Mutating a nanobody against a stress-response A/B barrel protein

The surface this nanobody covers is mostly helical, with hydrophobic side chains lying among charged and polar ones. It belongs to a stress-response A/B barrel domain-containing protein from Alphaproteobacteria. Every structure and binding outcome described here is a computed prediction, not a measurement.

Target sequence: MINHIVLFKFKESLSLQDIDHLFTQIRKLSEFFPGIQNFSWGPNNSSYGLNRGFEYALFLQFDSEETRKQYGAHPLNEEISEKIVRPALENGLESSLVVDFETV

Starting nanobody: QVQLVESGGGLVQAGGSLRLSCAASGSISSFFFLGWYRQAPGKQRELVAAIASDGWIRYADSVKGRFTLSRDNAKNTVYLQMNSLKPEDTAVYYCNVDGLKDYWGQGTQVTVSS

Computed backbone of the complex, before any changes:
Amino acid sequence: MINHIVLFKFKESLSLQDIDHLFTQIRKLSEFFPGIQNFSWGPNNSSYGLNRGFEYALFLQFDSEETRKQYGAHPLNEEISEKIVRPALENGLESSLVVDFETV
Amino acid sequence: QVQLVESGGGLVQAGGSLRLSCAASGSISSFFFLGWYRQAPGKQRELVAAIASDGWIRYADSVKGRFTLSRDNAKNTVYLQMNSLKPEDTAVYYCNVDGLKDYWGQGTQVTVSS
Repeated sequence: MINHIVLFKFKESLSLQDIDHLFTQIRKLSEFFPGIQNFSWGPNNSSYGLNRGFEYALFLQFDSEETRKQYGAHPLNEEISEKIVRPALENGLESSLVVDFETV
Repeated sequence: QVQLVESGGGLVQAGGSLRLSCAASGSISSFFFLGWYRQAPGKQRELVAAIASDGWIRYADSVKGRFTLSRDNAKNTVYLQMNSLKPEDTAVYYCNVDGLKDYWGQGTQVTVSS
């Protein structure tokens, strides 16, 4: 099981409705992959003062590396990234952080 | 930019069939997802059937084998053929077209009597 975490810094001009729509599209995409589980997202509510400007996170799990490859290479994933996610980011790809890991 | 109008709902006996139509005021050939959701009284809106832009179709487990999603891009119309209807299928059915923006119809009532 591969844990997939993405952190985001969105432009200040995005409404809460725009942010909700963005994550709704990622959730809809993930639901087409039977090997993806436990999609969730939310605002970063950590109280440590260490957010580094990343105000939103998503989480999901891939059941295999093959599922991760299929998801990452899917044309609709690329189109949603290009047309929805990337324009929403404050400073391009520097405004996203991706962590993938298996529990040891 | 896109208006969606559902039709084809109504009252039907269990075991019967209905065909829902969703007419769009603009092109539905440019979308990420399109399909049907439903909401019964006191419940959350749930997916019934959706198609991704690459042609993948997903059905809720409760409707697999009974419902068929289709579309006619020339008519800008999405269809839901509902066969073997059960009282549990009673709900308001909403058409959804989701791309750069998320569009919803006003809903059509489907009531299945036992």

Residues are numbered sequentially along each chain, not by an antibody convention. Each step makes one or more mutations in the parent, the best design so far, and is compared with it. Mutations carry forward only when the variant becomes the new parent.

1. What does F to Y at position 32, in the binder's CDR1, do? Computed binding goes up. The phenylalanine lies against target Q25, L76, E79, I80, K83 and I84. Tyrosine gives up Q25 and K83, keeps the rest and hydrogen bonds to E79. It probably suits this spot because it pairs a ring for the hydrophobic residues with a hydroxyl for the acid beside them. This variant becomes the parent.

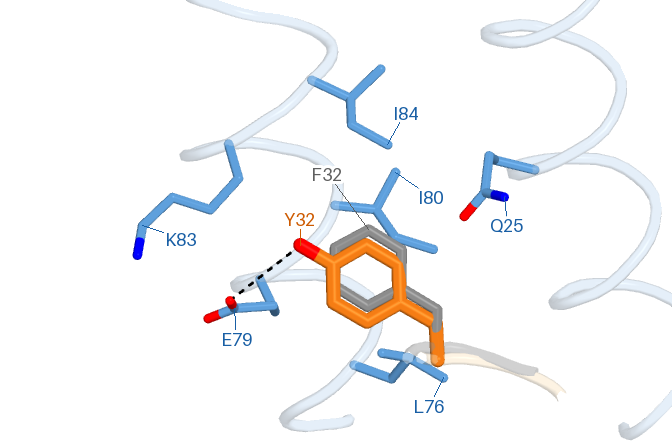
F to Y at position 32 near target L76, E79, I80 and I84, with the old side chain gray, the new one orange and target residues blue. The close-ups each come from a single predicted structure, whose polar contacts are dashed; the description keeps to bonds found in a majority of the models.

2. How does R to K at position 58, in CDR2, fare? The variant is predicted to bind more weakly. Both side chains rest on target E31 and F32 and hydrogen bond to the E31 backbone, but only arginine forms a salt bridge with E31. Its longer reach and broader charged tip may matter more than charge alone.

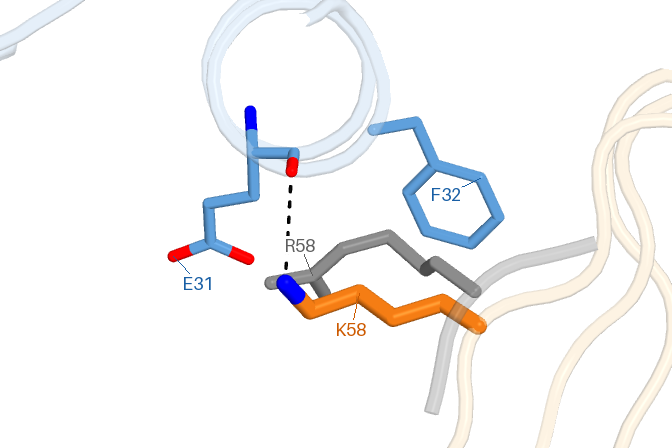
R to K at position 58 beside target E31 and F32.

3. What follows from L to Y at position 100, in CDR3? Computed binding goes down sharply. Leucine lies against target K83, whereas tyrosine meets I84, and binder Y32 loses its hydrogen bond to E79. The larger ring may disturb the way Y32 sits on the same helix.

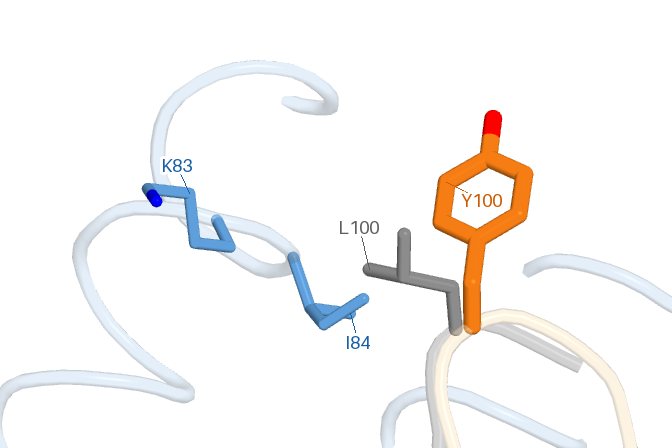
L to Y at position 100 beside target K83 and I84.

4. What about S to G at position 53, I to V at 57, R to H at 58 and L to T at 100 together? This variant is predicted to bind much more weakly. Binder positions 53 and 57 stay at the fringe of the interface. H58 lacks the salt bridge to target E31, and T100 trades target K83 for I84. The lost bridge echoes step 2, though no mutation can be singled out.

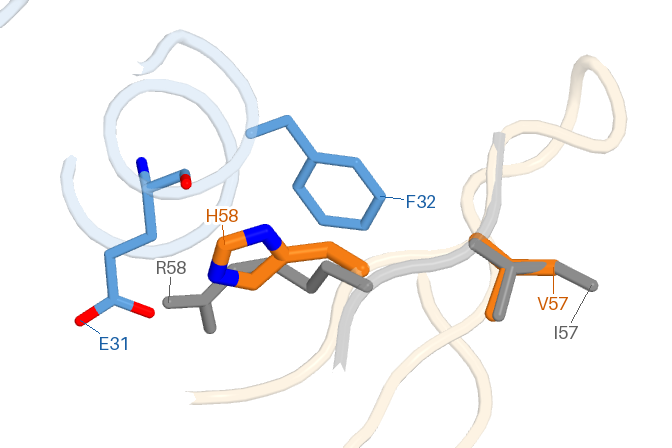
R to H at position 58 and I to V at 57, with target E31 and F32.

5. Where does Y to L at position 32 lead? Computed binding goes down steeply. Leucine still touches target E79, but cannot hydrogen bond to it and no longer covers L76, I80 or I84. Binder D54 also lets go of target H74. Being hydrophobic seems insufficient here if the side chain cannot span the patch.

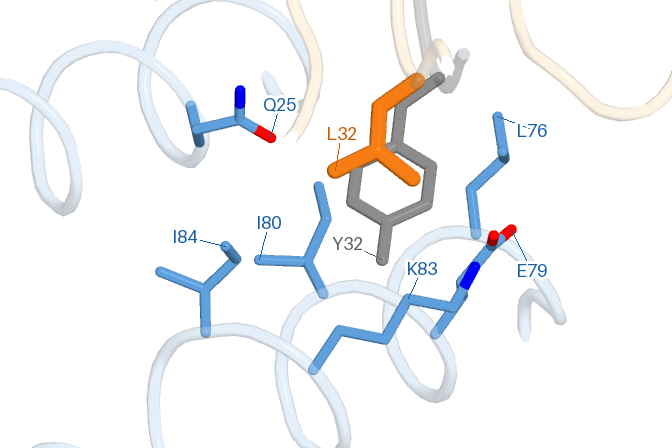
Y to L at position 32 among target L76, E79, I80 and I84.

6. What happens with A to P at position 52, S to G at 53, I to Y at 57 and G to A at 99? Computed binding goes down a long way, and the binder cannot be placed reliably. In the parent, A52 sits against target F32, and the G99 backbone hydrogen bonds to target H21 and Q25. Adding proline or removing glycine could reshape these loops, but the cause remains open.

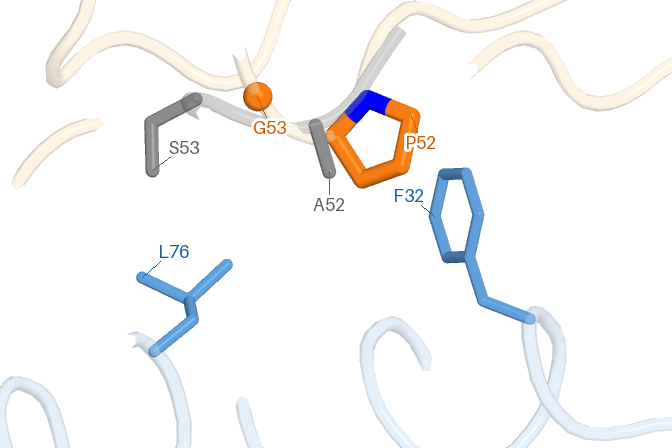
A to P at position 52 and S to G at 53 near target F32 and L76, with the variant laid onto the parent's pose.

7. How do Y to L at position 32, W to M at 56, L to I at 100 and K to R at 101 combine? The result is predicted to bind far more weakly. Binder L32 misses target L76 and I84, M56 loses target F33, and I100 only grazes the surface, as does position 101 before and after. Binder S53 gains a hydrogen bond to target E79. Step 5 suggests that the leucine at 32 could account for much of the loss.

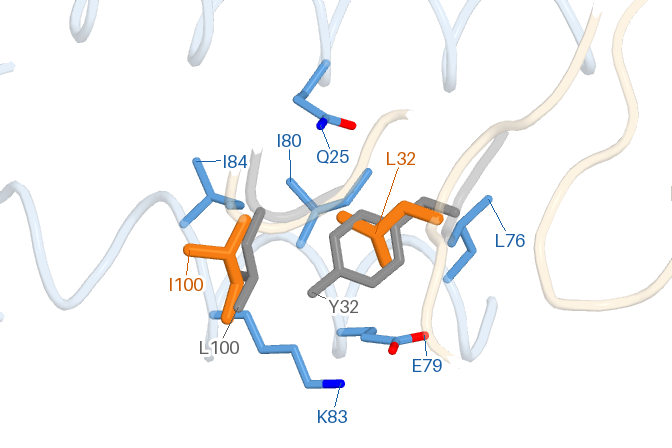
Y to L at position 32 and L to I at 100, with target L76, E79, I80, K83 and I84.

8. What comes of F to R at position 33, G to M at 99, L to I at 100 and D to S at 102? Computed binding goes down heavily, with no dependable pose. The parent's F33 nestles among target Q25, K28, L29, F32, L76 and I80. A positive charge in that largely hydrophobic setting is a plausible culprit, although the mutations are not separated.

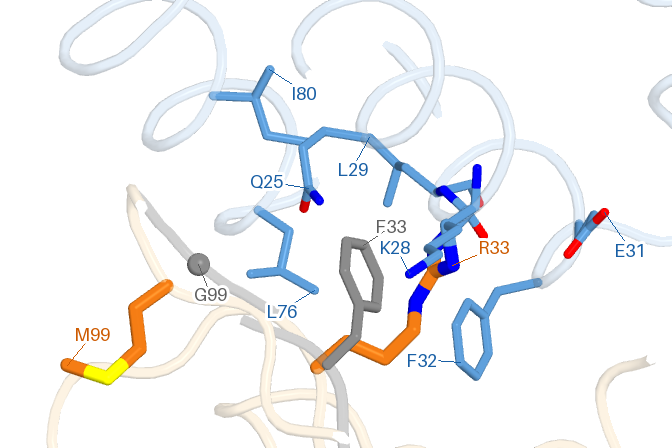
F to R at position 33 and G to M at 99, with target Q25, K28, L29, F32, L76 and I80.

9. Does S to T at position 53, in CDR2, make a difference? The binder is predicted to bind more weakly. Serine only brushes target L76, while threonine, with its extra methyl group, settles against it. The contacts do not explain this outcome, and they show that more contact need not mean a better design.

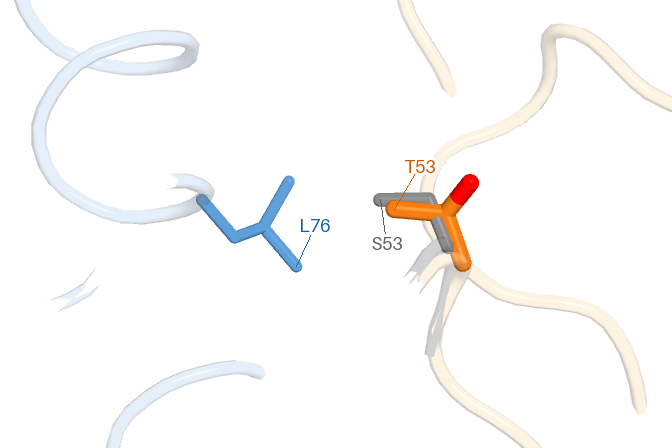
S to T at position 53 beside target L76.

10. What is the effect of D to G at position 98, in CDR3? Computed binding goes down. The aspartate hydrogen bonds to target H21 and Q25 and forms a salt bridge with K28, none of which glycine preserves. Farther off, binder R58 loses its bridge to target E31. The acid probably helps hold the binder in register along this helix.

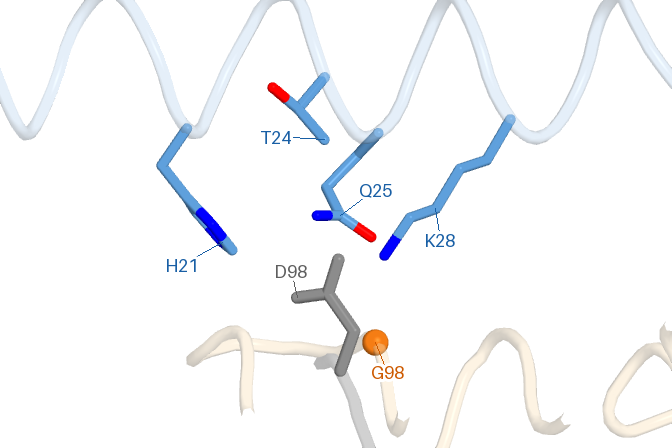
D to G at position 98 facing target H21, T24, Q25 and K28.

11. What if A to S at position 52, S to T at 53, I to L at 57 and N to T at 96 come together? The variant is predicted to bind much more weakly, and its placement is uncertain. In the parent, A52 touches target F32 and N96 hydrogen bonds to target K28. Either contact could suffer, and T53 is already unfavorable alone, so the blame cannot be assigned.

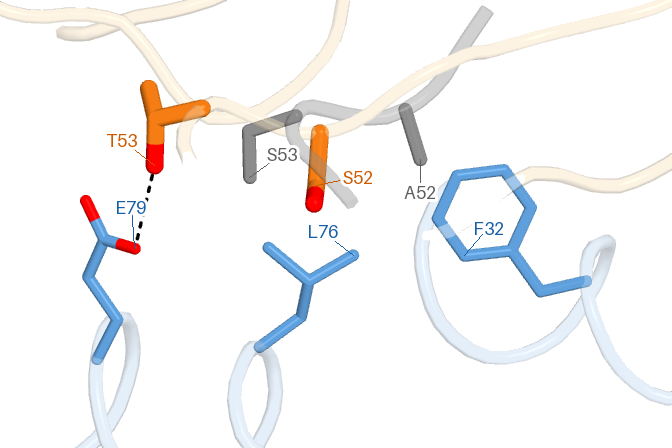
A to S at position 52 and S to T at 53, with target F32, L76 and E79.

12. How does the binder respond to Y to L at position 32, D to E at 54, W to F at 56 and D to E at 102? Computed binding goes down. Binder L32 again covers less than tyrosine, and F56 loses target F33. E54 leaves target H74 for P75, bringing its negative charge close to E79. Binder E102 gains a salt bridge with target K28, which may help explain why the loss is smaller than with L32 alone.

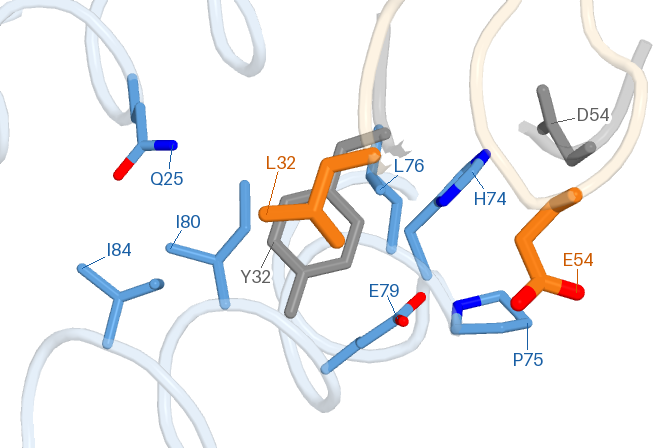
Y to L at position 32 and D to E at 54, with target H74, P75, L76, E79, I80 and I84.

13. And Y to H at position 32, R to Y at 58, D to E at 98 and L to N at 100? Computed binding goes down greatly, and no trustworthy pose emerges. These mutations alter the parent's ring on target I80 and I84, its salt bridges to E31 and K28, and its contact with K83. Disturbing so much at once may leave too little to orient the binder.

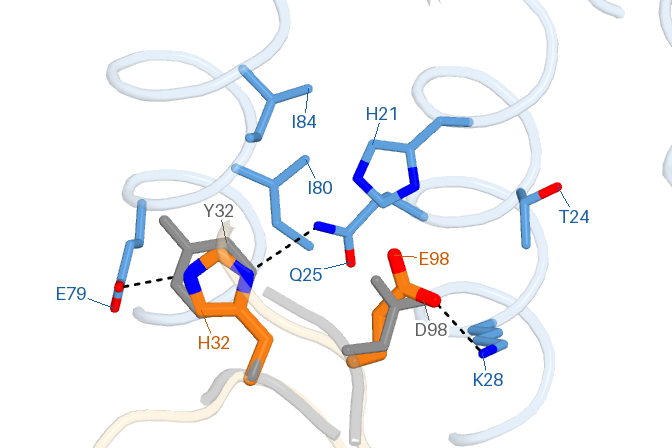
Y to H at position 32 and D to E at 98, with target H21, Q25, K28, E79, I80 and I84.

14. What does G to Y at position 55, in CDR2, bring? The variant is predicted to bind more tightly. Glycine has no lasting contact with the target, while tyrosine lies against H74 and L76. Binder D54 releases target H74, and W56 reaches target P34. The ring likely covers this edge of the site better than the aspartate does. This variant is the new parent.

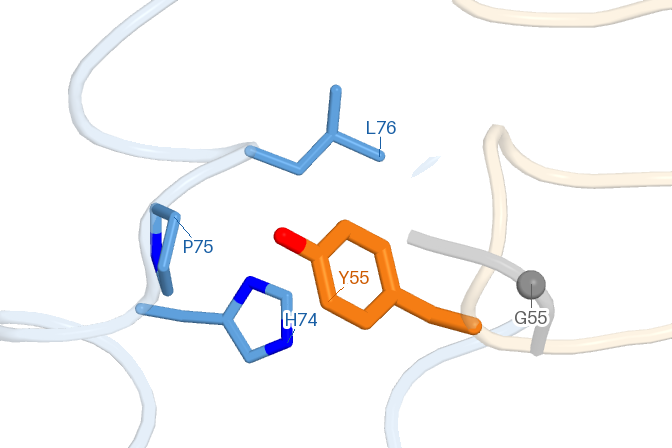
G to Y at position 55 beside target H74, P75 and L76.

15. What does I to S at position 51, in CDR2, change? Computed binding goes down. Neither residue does more than skim target F32, yet binder Y55 comes away from target H74 and L76, and W56 from P34. This isoleucine usually points into a nanobody's core, so a small polar replacement may leave the loop poorly supported.

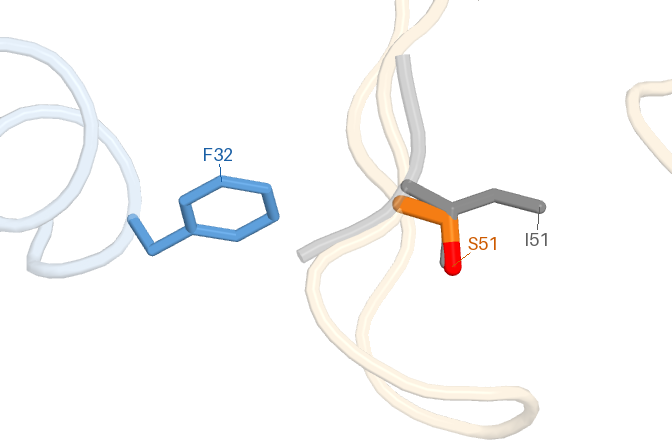
I to S at position 51 near target F32.

16. What results from S to R at position 53, W to G at 56, I to R at 57 and D to S at 102? Computed binding goes up. Binder R53 forms a salt bridge with target E79, while Y32 loses its hydrogen bond there and L100 gains target I84. G56 surrenders the tryptophan's packing on target L29, F32, F33, P34 and H74, and positions 57 and 102 stay peripheral. The credit belongs to the set, which carries forward in the new parent.

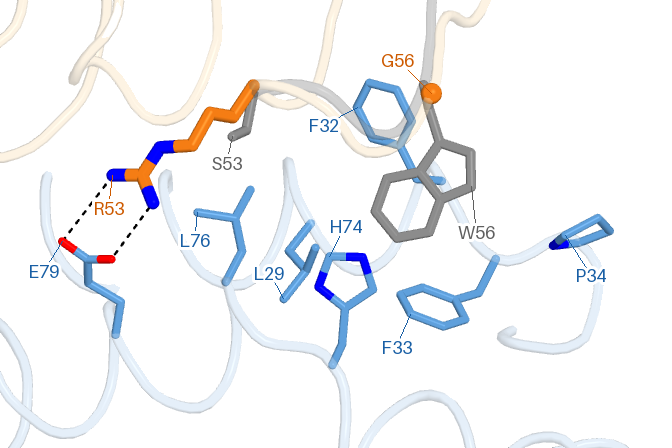
W to G at position 56 and S to R at 53, with target L29, F32, F33, P34, H74 and E79.

17. How does R to K at position 53 compare? Computed binding stays about the same. Lysine keeps the positive charge but drops the salt bridge to target E79 and merely grazes L76. The bridge itself therefore seems dispensable, and is unlikely to explain step 16 alone. The parent keeps R53.

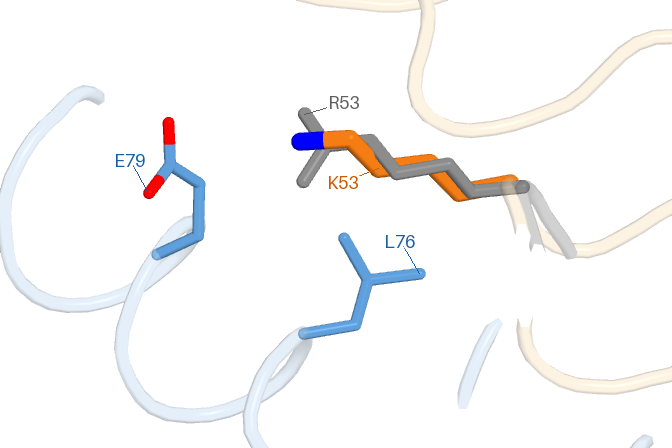
R to K at position 53 near target L76 and E79.

18. What do Y to K at position 32, R to V at 53, G to W at 56 and D to Q at 98 produce? The variant is predicted to bind far more weakly, and in a different place. Binder K32, V53 and Q98 now meet the target stretch from N44 to N51, and W56 meets target F10 and E12. Losing both the ring at 32 and the charge at 98 plausibly undermines the original site.

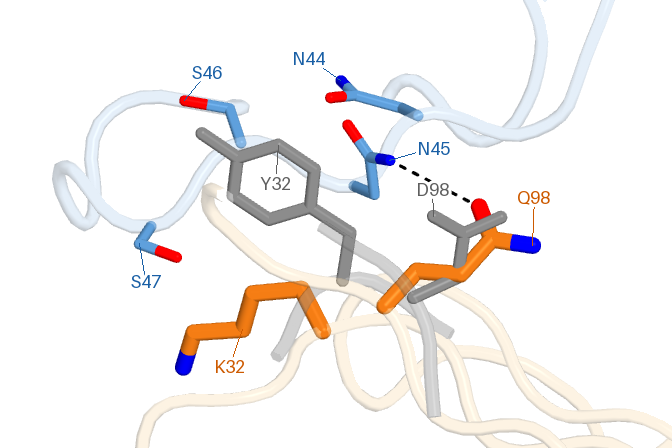
Y to K at position 32 and D to Q at 98 near target N44, N45, S46 and S47, with the parent laid onto the variant's pose.

19. Where do Y to M at position 32, F to Y at 33, I to L at 51 and R to G at 57 leave the binder? Computed binding goes down. Binder M32 reaches the same target residues as tyrosine, and positions 51 and 57 remain marginal. Y33 hydrogen bonds to the backbone of target Q25 and L29 but loses I80, while binder D98 loses its bond to target H21. A hydroxyl may fit poorly at 33, but it is not tested alone.

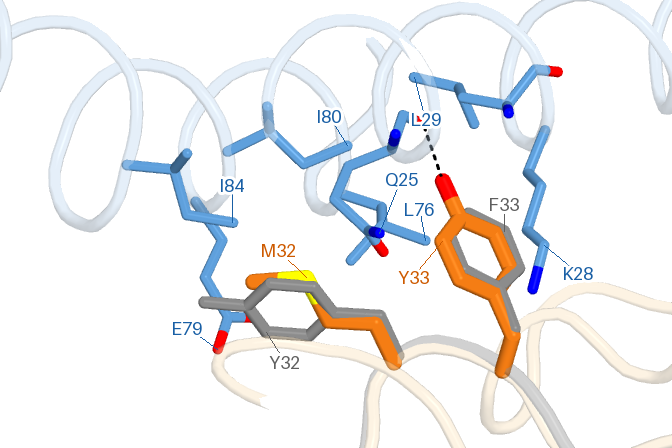
F to Y at position 33 and Y to M at 32, with target Q25, K28, L29, L76, I80 and I84.

The best design overall comes from step 16. It differs from the start by Y32, R53, Y55, G56, R57 and S102, has a confidently modelled interface and is predicted to bind much more tightly.

Final nanobody: QVQLVESGGGLVQAGGSLRLSCAASGSISSFYFLGWYRQAPGKQRELVAAIARDYGRRYADSVKGRFTLSRDNAKNTVYLQMNSLKPEDTAVYYCNVDGLKSYWGQGTQVTVSS

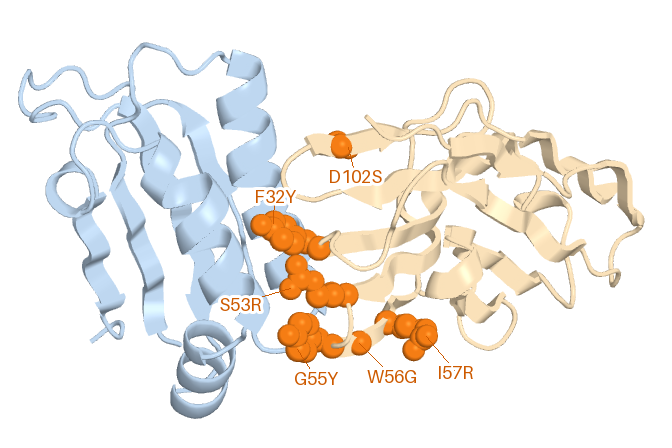
The final complex, with the target pale blue, the binder pale orange and side chains that differ from the start as orange spheres.

The predictions favor aromatic cover for this target's hydrophobic surface: binder Y32 over target L76, I80 and I84, binder F33 against target L29, F32, L76 and I80, and binder Y55 on target H74, P75 and L76. Around these rings they favor matched polar partners, with binder R58 facing target E31 and binder D98 meeting target H21, Q25 and K28. The best design also keeps binder N96 and G99 against that helix, a small A52 on target F32, L100 on target K83 and I84, and I51 as a likely loop support. Arginine and lysine serve about equally at binder position 53, and the tryptophan at 56 can go, at least alongside the other mutations of step 16.

The single mutations that the predictions advise avoiding are leucine at binder position 32, serine at 51, threonine at 53, lysine at 58, glycine at 98 and tyrosine at 100. They also argue against altering several central contacts at once, which tends to cost the binder its modelled pose.